Minibinder variants against bacterial pyrrolidone-carboxylate peptidase

The target is bacterial pyrrolidone-carboxylate peptidase.

Target sequence: MKTVLLTGFEPFGGETVNPSWEAARQLDGETIAGARVHARLLPCEFGAALDELYRQLDALRPDVAIAVGQAGGRPDIAVERVAINVDDARFPDNAGRQPIDEPVVANGPAAYFATLPIKAIVAGLRERGLPATVSQSAGTFVCNHVMYGLLHRGGPRAGFIHLPFLPEQAIRHPGAFSLKLDDCVAALRLAVELSLTRGKDEKREGGTIH

Starting binder sequence: MEHVRRLLGNPALTDQQLIDQAHEVVREYERRAERGGEEAERDFTQAKAIAYNALRARGQLRAYFER

Folding the sequences together gives this model.
């Protein structure tokens, strides 16, 4: 039986919840497309997040690994194309670390592409009425840090998905788009299913001019 | 953005008119963002949020993406 690792993050930045963990944990222990899903919580901390991620990768040896994070203020689910070898934090993480222009991995390559079928995932989400896009930057905070380290370590088919705010978070952020928890769960379920069943991604436009 | 909220919040629009107007609005702000600038990118993000909220309120998000 194949296995899937699905990670979410601790709450961060004054938020009391994180949609990535709340959605991921709903899928823990489910069987999707014949694979068992294991949901795991990562600290929102440079370094420690990768230590925990690597411990889980070593223990589970999954066929697919999808890390999930919060991208508050985004009007969509963002399926990330690329992670870059830079930690550059605008504010401290949950442990007080604030790296500036430091590599995620010393002497590592500049970037890694996701190996998930990112365009098929976006298309499937849109077909279900969920706003989604291929994102060209996962940022330079803990989310990108985790995505880079996941792809650098290698092993599973892997990538990263950013979720918008939950409605209860959007109350404190006027004008922000939000997505209810059930829709976030449905999105992750579809991403897992397609990552297990699609051998090749769709060939369709998904780029940006910036 | 008050203009965009007023346009897409108009209760006189049919569902198809809302879909068409939402596409036009998102496309216009996309074109502005293609010219560059931090403000133009922020406006594009906000225009999408307004459009998707208006479409969702009337159950039209799926139809919008089927275009």
């Amino acid at each position: 039986m194949k296995t899937v690792l699905l990670t979410g993050f601790e709450p961060f930045g004054g938020e009391t919840v994180n949609p990535s963990w709340e959605a991921a944990r709903q899928l823990d222990g489910e069987t999707i497309a014949g694979a068992r899903v294991h949901a795991r919580l990562l600290p929102c901390e440079f370094g420690a997040a990768l230590d925990e991620l690597y411990r889980q990768l070593d223990a589970l040896r999954p066929d697919v690994a999808i890390a999930v994070g919060q991208a508050g203020g985004r009007p969509d689910i963002a399926v990330e194309r690329v992670a870059i070898n830079v930690d550059d934090a605008r504010f401290p993480d949950n442990a007080g670390r604030q790296p500036i222009d430091e590599p995620v991995v010393a002497n590592g390559p500049a970037a890694y592409f996701a190996t998930l079928p990112i365009k098929a995932i976006v298309a499937g989400l849109r077909e279900r009425g969920l706003p989604a896009t291929v994102s060209q930057s996962a940022g330079t905070f803990v989310c990108n840090h985790v995505m880079y380290g996941l792809l650098h370590r290698g092993g599973p088919r892997a990538g990263f998905i950013h979720l918008p705010f939950l409605p209860e978070q959007a109350i404190r952020h006027p004008g922000a788009f939000s997505l209810k928890l059930d829709d976030c769960v449905a999105a992750l379920r579809l991403a897992v299913e397609l990552s297990l069943t699609r051998g090749k991604d769709e060939k369709r436009e998904g780029g940006t001019i910036h | 953005m008050e203009h965009v909220r007023r346009l897409l919040g108009n209760p006189a629009l049919t569902d198809q008119q809302l879909i068409d107007q939402a596409h036009e609005v998102v496309r216009e702000y996309e074109r502005r963002a293609e010219r560059g600038g931090e403000e133009a990118e922020r406006d594009f993000t906000q225009a999408k949020a307004i459009a998707y909220n208006a479409l969702r309120a009337r159950g039209q998000l799926r139809a919008y993406f089927e275009r």

Every structure and binding outcome here is computed rather than measured.

1. In helix 3 of the starting binder, Glu41 grazes target His210 and Asn53 grazes target Phe177. What do E41H and N53V do together? They bring a large predicted loss, so the starting design remains the baseline, the best so far and the one that receives the next mutations. The variant cannot be placed reliably on the target. Such light contacts do not explain the loss, and this design does not separate the two mutations.

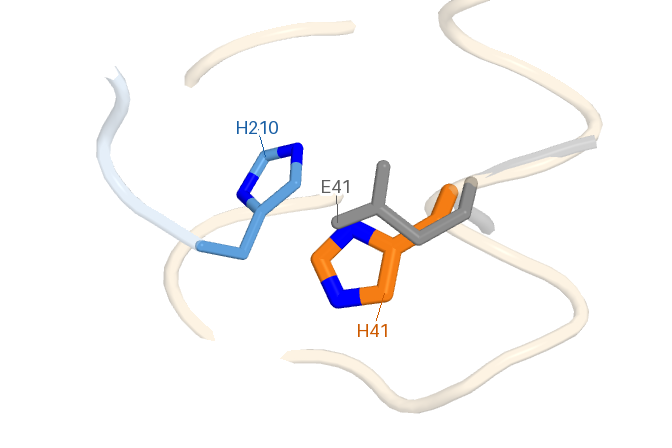
E41H near target His210, with the old side chain in gray, the new one in orange and the target in blue. In every panel, a dashed line is a polar contact in that particular model; the text counts only contacts that most of the models share.

2. Also in helix 3, Lys48 rests against target Pro75, while Ala49 lightly touches target Pro75, Gly175 and Phe177. How does a design with K48W and A49Q fare? The modelled interaction gets much weaker, and neither mutation is kept. No dependable arrangement of the complex emerges. Both replacements add bulk near Pro75, so crowding by either is plausible.

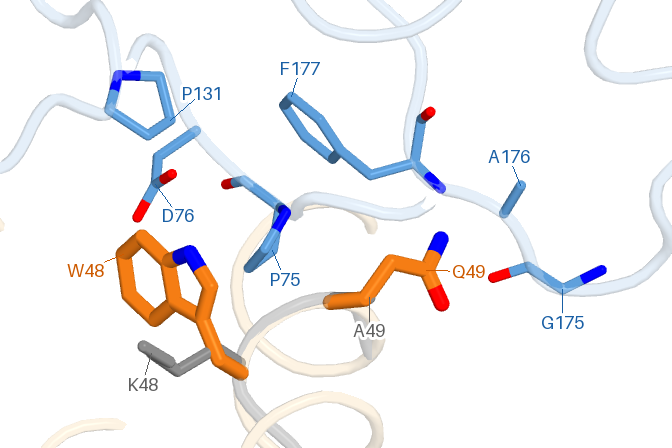
K48W and A49Q overlaid on the earlier design's pose, with target Pro75, Asp76, Gly175 and Phe177.

3. Binder Arg56, in helix 3, lies against target Phe177 and hydrogen-bonds to the backbone of target Ser178. What follows from R56S? Predicted affinity decreases sharply, and Arg56 stays. The binder's position becomes uncertain. Serine is probably too short to cover the aromatic ring or reach the backbone as arginine does.

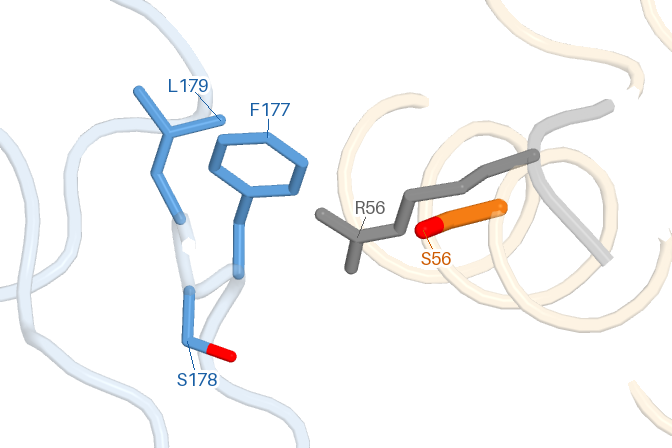
R56S with target Phe177, Ser178 and Leu179.

4. Leu61, in the binder's helix 4, sits against target Gly129 and Pro131. What happens when L61F is paired with E41H, at the position that skims target His210? The pair is expected to hurt badly, leaving the baseline as it is. There is no trustworthy bound structure to inspect. A phenyl ring may fit poorly against this target loop, but E41H also appears in design 1, and either mutation could be responsible.

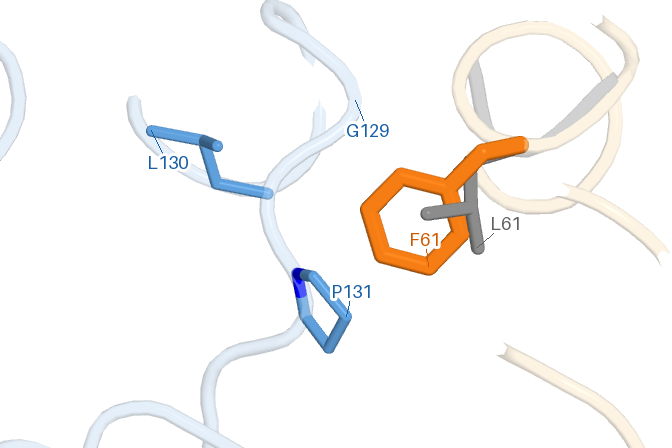
L61F overlaid on the earlier design's pose, with target Gly129, Leu130 and Pro131.

5. Binder Arg62 leans on Glu127, in a target helix, and hydrogen-bonds to its backbone. What is the effect of R62V together with L61Y, which replaces the leucine against target Gly129 and Pro131? The combination is predicted to destabilize the complex severely and is dropped. Its contacts cannot be assigned with confidence. Valine has no side-chain hydrogen-bond donor and tyrosine needs more room than leucine, so both could contribute.

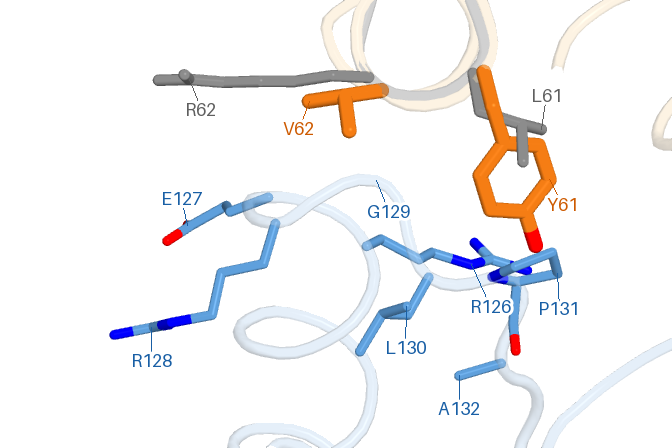
L61Y and R62V overlaid on the earlier design's pose, with target residues Arg126 through Ala132.

6. What does L61Y do alone, changing the contact with target Gly129 and Pro131 while binder Arg62 stays in place? A large predicted loss results, again without a well-defined complex, and Leu61 is retained. Tyrosine is therefore enough to account for design 5, leaving the effect of R62V unknown. The likely reason, also consistent with design 4, is that this loop accommodates a branched aliphatic side chain better than a rigid ring.

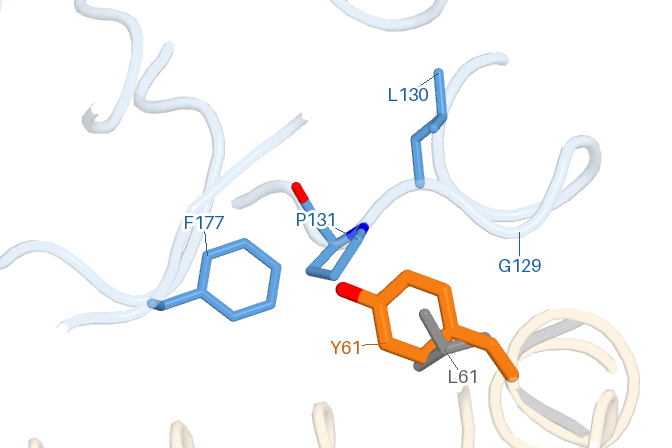
L61Y overlaid on the earlier design's pose, with target Gly129, Leu130, Pro131 and Phe177.

7. Tyr52, in the binder's helix 3, meets Pro75, Pro131 and Phe177, which come from three separate target loops. How does Y52Q compare? The modelled interaction gets far weaker, and the baseline holds. The variant finds no convincing position. Aromatic rings stack well with proline and phenylalanine, and glutamine probably offers too little nonpolar surface to bridge these residues.

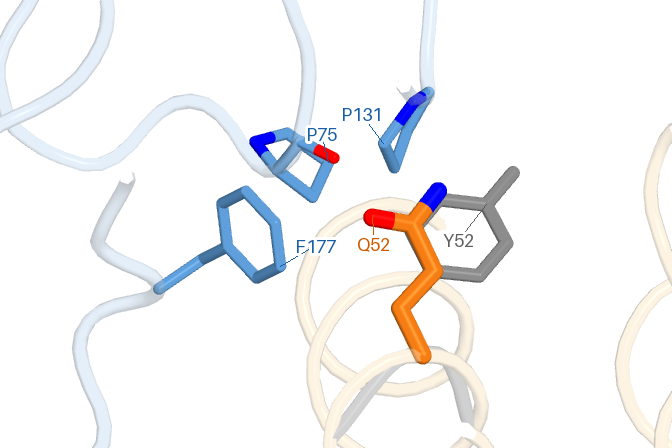
Y52Q overlaid on the earlier design's pose, with target Pro75, Pro131 and Phe177.

8. In the binder's helix 4, Arg62 hydrogen-bonds to the backbone of target Glu127, while Glu66 has no lasting target contact. What comes of R62K with E66N? Predicted affinity increases, and this design becomes the baseline. Lys62 only brushes target Glu127, Arg128 and Gly129, while Asn66 takes over both the packing and the backbone hydrogen bond at Glu127. Binder Phe65 also gains contact with Gly129. Asparagine may suit the site because it can donate a hydrogen bond and brings no negative charge near Glu127, although neither mutation is tested alone.

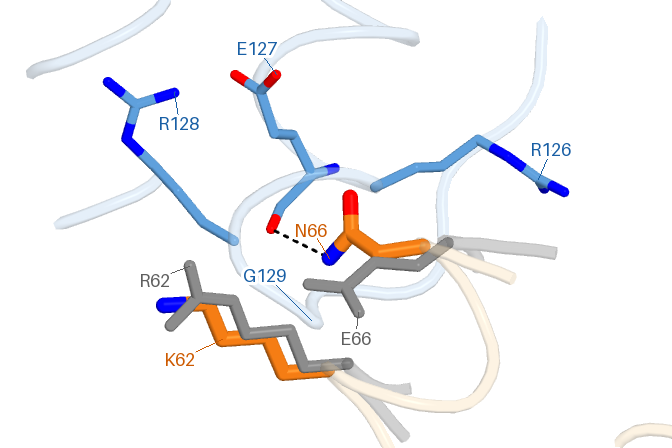
R62K and E66N with target Arg126, Glu127, Arg128 and Gly129.

9. Binder Tyr52 still spans target Pro75, Pro131 and Phe177. What happens with Y52M? The mutation is predicted to destabilize the complex greatly, so tyrosine stays. No reliable binding geometry is found. Because nonpolar methionine fares poorly just as glutamine does, hydrophobicity alone seems insufficient, and the broad, flat shape of tyrosine probably matters.

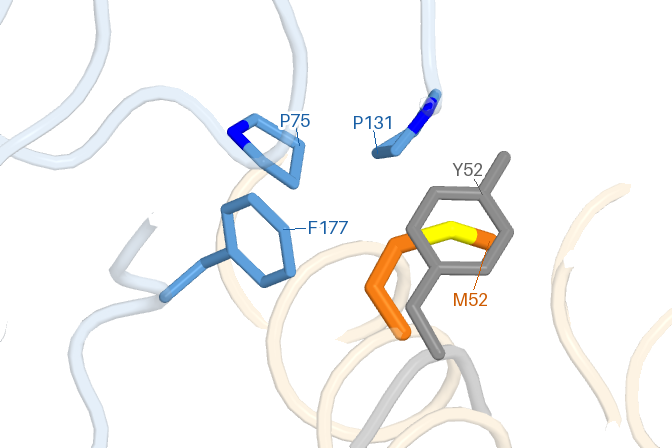
Y52M with target Pro75, Pro131 and Phe177.

10. Binder Asn53 makes only glancing contact with target Phe177. What does N53V do by itself? Predicted affinity is about the same, and the mutation is not carried forward. Val53 touches Phe177 just as lightly, which suggests that neither side chain contributes much. This points toward E41H as the cause of the loss in design 1, though the baselines differ.

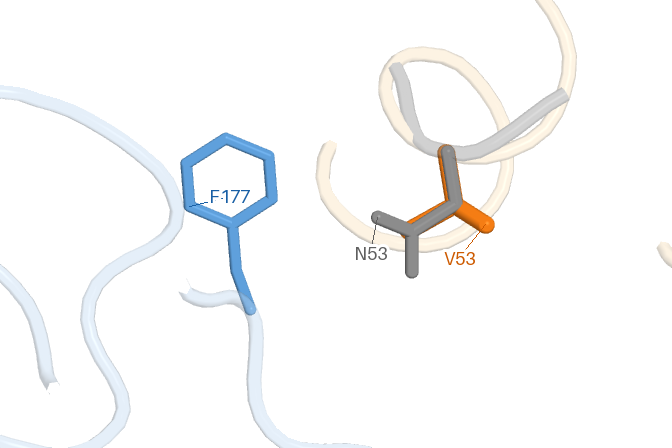
N53V with target Phe177.

11. Binder Arg56 covers target Phe177 and hydrogen-bonds to the backbone of target Ser178. How does R56L fare? It is expected to hurt considerably, and the baseline keeps arginine. Leu56 merely skims Ser178, losing both the hydrogen bond and the packing against Phe177. Binder Asn53 now settles against that ring, but this does not compensate. Together with R56S, the result suggests that the position needs arginine's reach and its hydrogen-bonding tip.

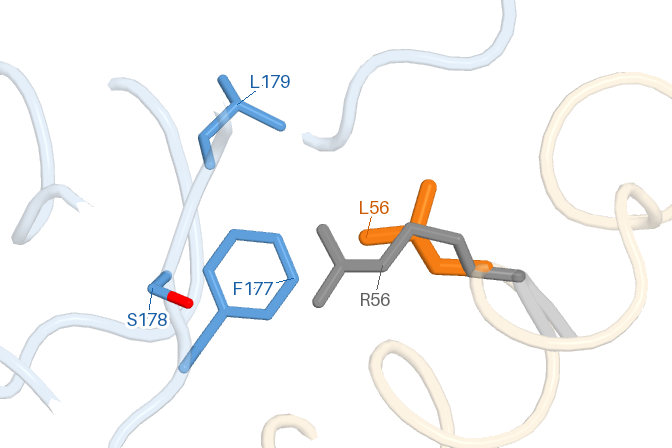
R56L with target Phe177, Ser178 and Leu179.

12. Glu34, in the binder's helix 2, contacts target Ile209, and Phe65, in helix 4, lies across target Arg126, Gly129 and Pro131. What is the result of E34Q with F65H? The predicted loss is large, and both mutations are set aside. The bound arrangement is too uncertain to interpret. Histidine may be too polar for the surface that phenylalanine covers, but removing the charge of Glu34 could also matter.

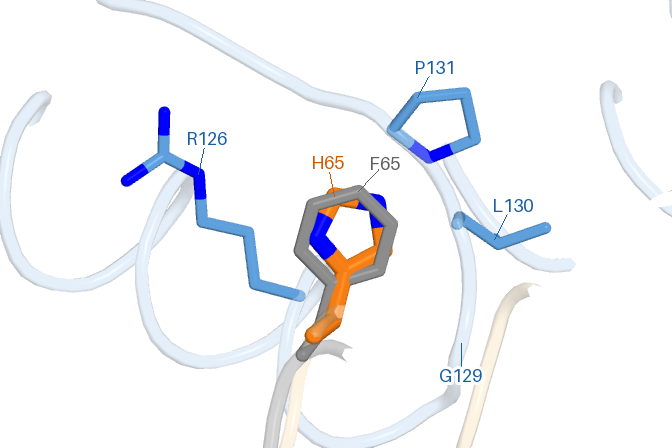
F65H with target Arg126, Gly129, Leu130 and Pro131.

13. Arg35, in the binder's helix 2, just reaches His210 at the end of the target chain. What does R35K do? The modelled interaction is essentially unchanged, so the baseline stands. Lys35 makes the same faint contact. Exchanging one long, positive side chain for another at the rim probably alters little that the target encounters.

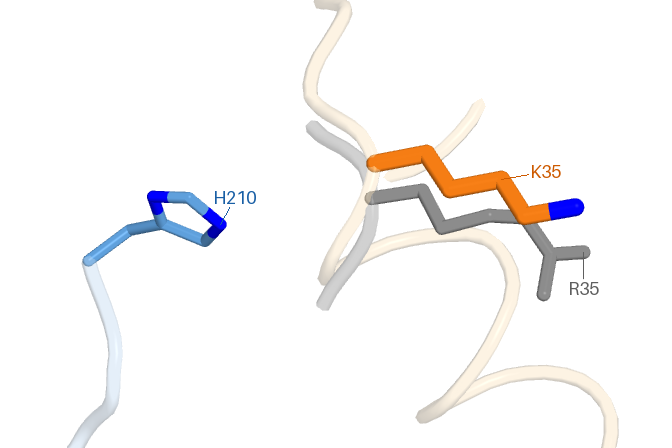
R35K with target His210.

14. Thr45, in the binder's helix 3, rests on target Pro75. How does T45Q compare? It is expected to help and enters the baseline. Gln45 keeps the Pro75 contact, and the additions appear elsewhere: binder Tyr52 now contacts and hydrogen-bonds to target Asp76, and binder Leu61 reaches target Phe177. Replacing the beta-branched threonine may let helix 3 sit a little differently against the target loops, making the benefit indirect.

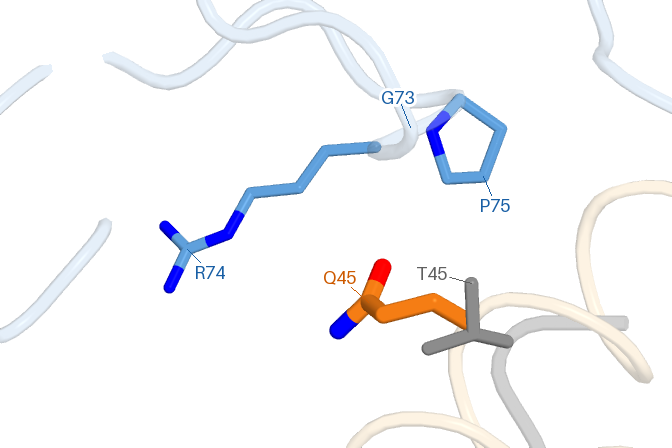
T45Q with target Gly73, Arg74 and Pro75.

15. Binder Tyr52 now engages target Pro75, Asp76, Pro131 and Phe177, and binder Leu61 shares the last two. What follows from Y52N with L61I? Predicted affinity decreases steeply, and neither mutation is kept. The variant has no clear placement. Losing the tyrosine ring and its bond to Asp76 is a likely cause, given designs 7 and 9, but the effect of isoleucine cannot be separated.

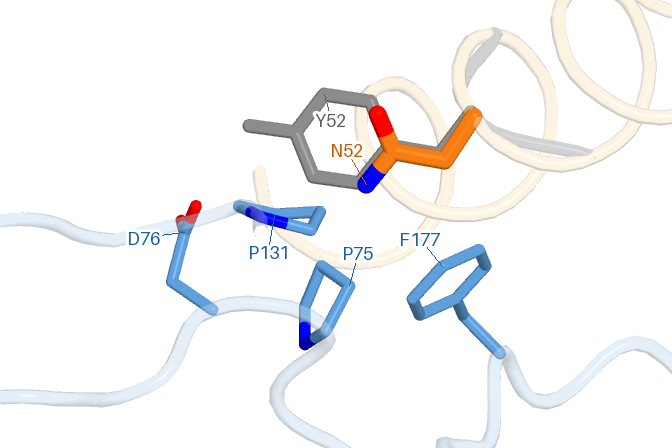
Y52N overlaid on the earlier design's pose, with target Pro75, Asp76, Pro131 and Phe177.

16. Binder Gln45 contacts target Pro75, while binder Phe65 lies against target Arg126 and Pro131. What do Q45N and F65L do together? They are predicted to stabilize the complex, and both join the baseline. Asn45 meets target Arg74 as well as Pro75. Leu65 nestles among target Arg126, Gly129, Leu130 and Pro131, and its backbone hydrogen-bonds to Arg126. Binder Asn66 gains a hydrogen bond to the Arg126 backbone. The smaller side chains may allow a closer approach, although the credit cannot be divided between them.

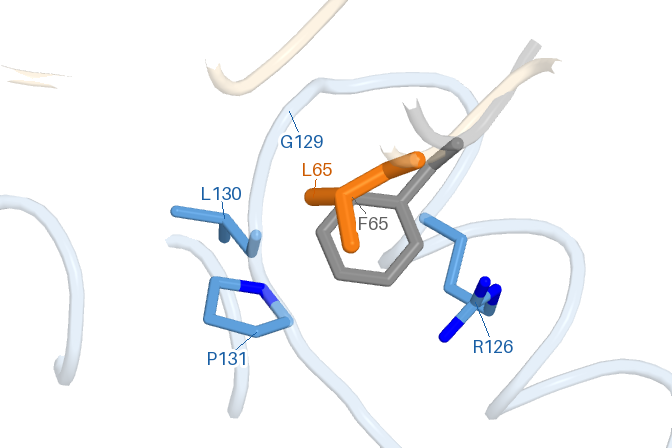
F65L with target Arg126, Gly129, Leu130 and Pro131.

Design 16 is the best overall. It differs from the start by T45N, R62K, F65L and E66N, with a large predicted gain and a confidently modelled interface.

Final binder sequence: MEHVRRLLGNPALTDQQLIDQAHEVVREYERRAERGGEEAERDFNQAKAIAYNALRARGQLKAYLNR

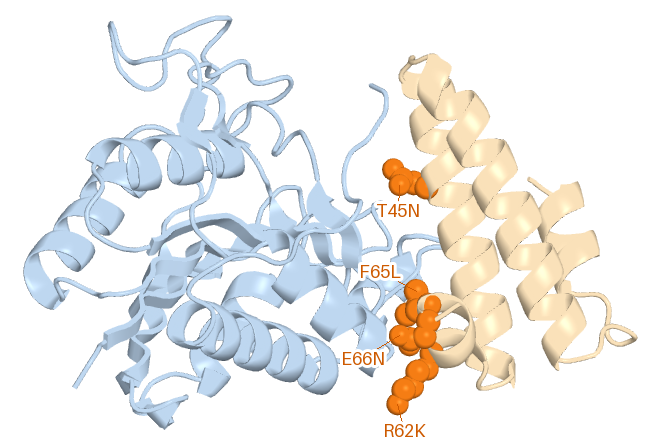
The whole final complex, with the target in pale blue, the binder in pale orange and the side chains that differ from the start as orange spheres.

The predictions favor a binder that covers target Pro75, Pro131 and Phe177 and places hydrogen bonds around that nonpolar surface. Three binder positions have the clearest support. Tyr52 provides a ring that spans all three residues and a hydroxyl for target Asp76. Arg56 has the length to lie along Phe177 and bond to the backbone of target Ser178. Leu61 supplies a medium-sized aliphatic side chain against Pro131 and Phe177.

Around this core, the predictions favor an amide at binder position 45, beside target Pro75. They also favor Lys62, Leu65 and Asn66 along the target stretch from Arg126 to Pro131, where leucine packs and asparagine bonds to backbone, though this evidence comes from paired mutations. In the final model, binder Glu38 and Lys48 form salt bridges with target Arg90 and Asp76, respectively, and binder Glu34 rests against target Ile209 and His210. Binder positions 35 and 53 each tolerate the one replacement tried.

The predictions argue most directly against removing the ring at binder position 52, shortening Arg56 or putting tyrosine at position 61. Histidine at 41 or 65, phenylalanine at 61 and added bulk at 48 and 49 also call for caution, although their predicted losses are seen only in combinations.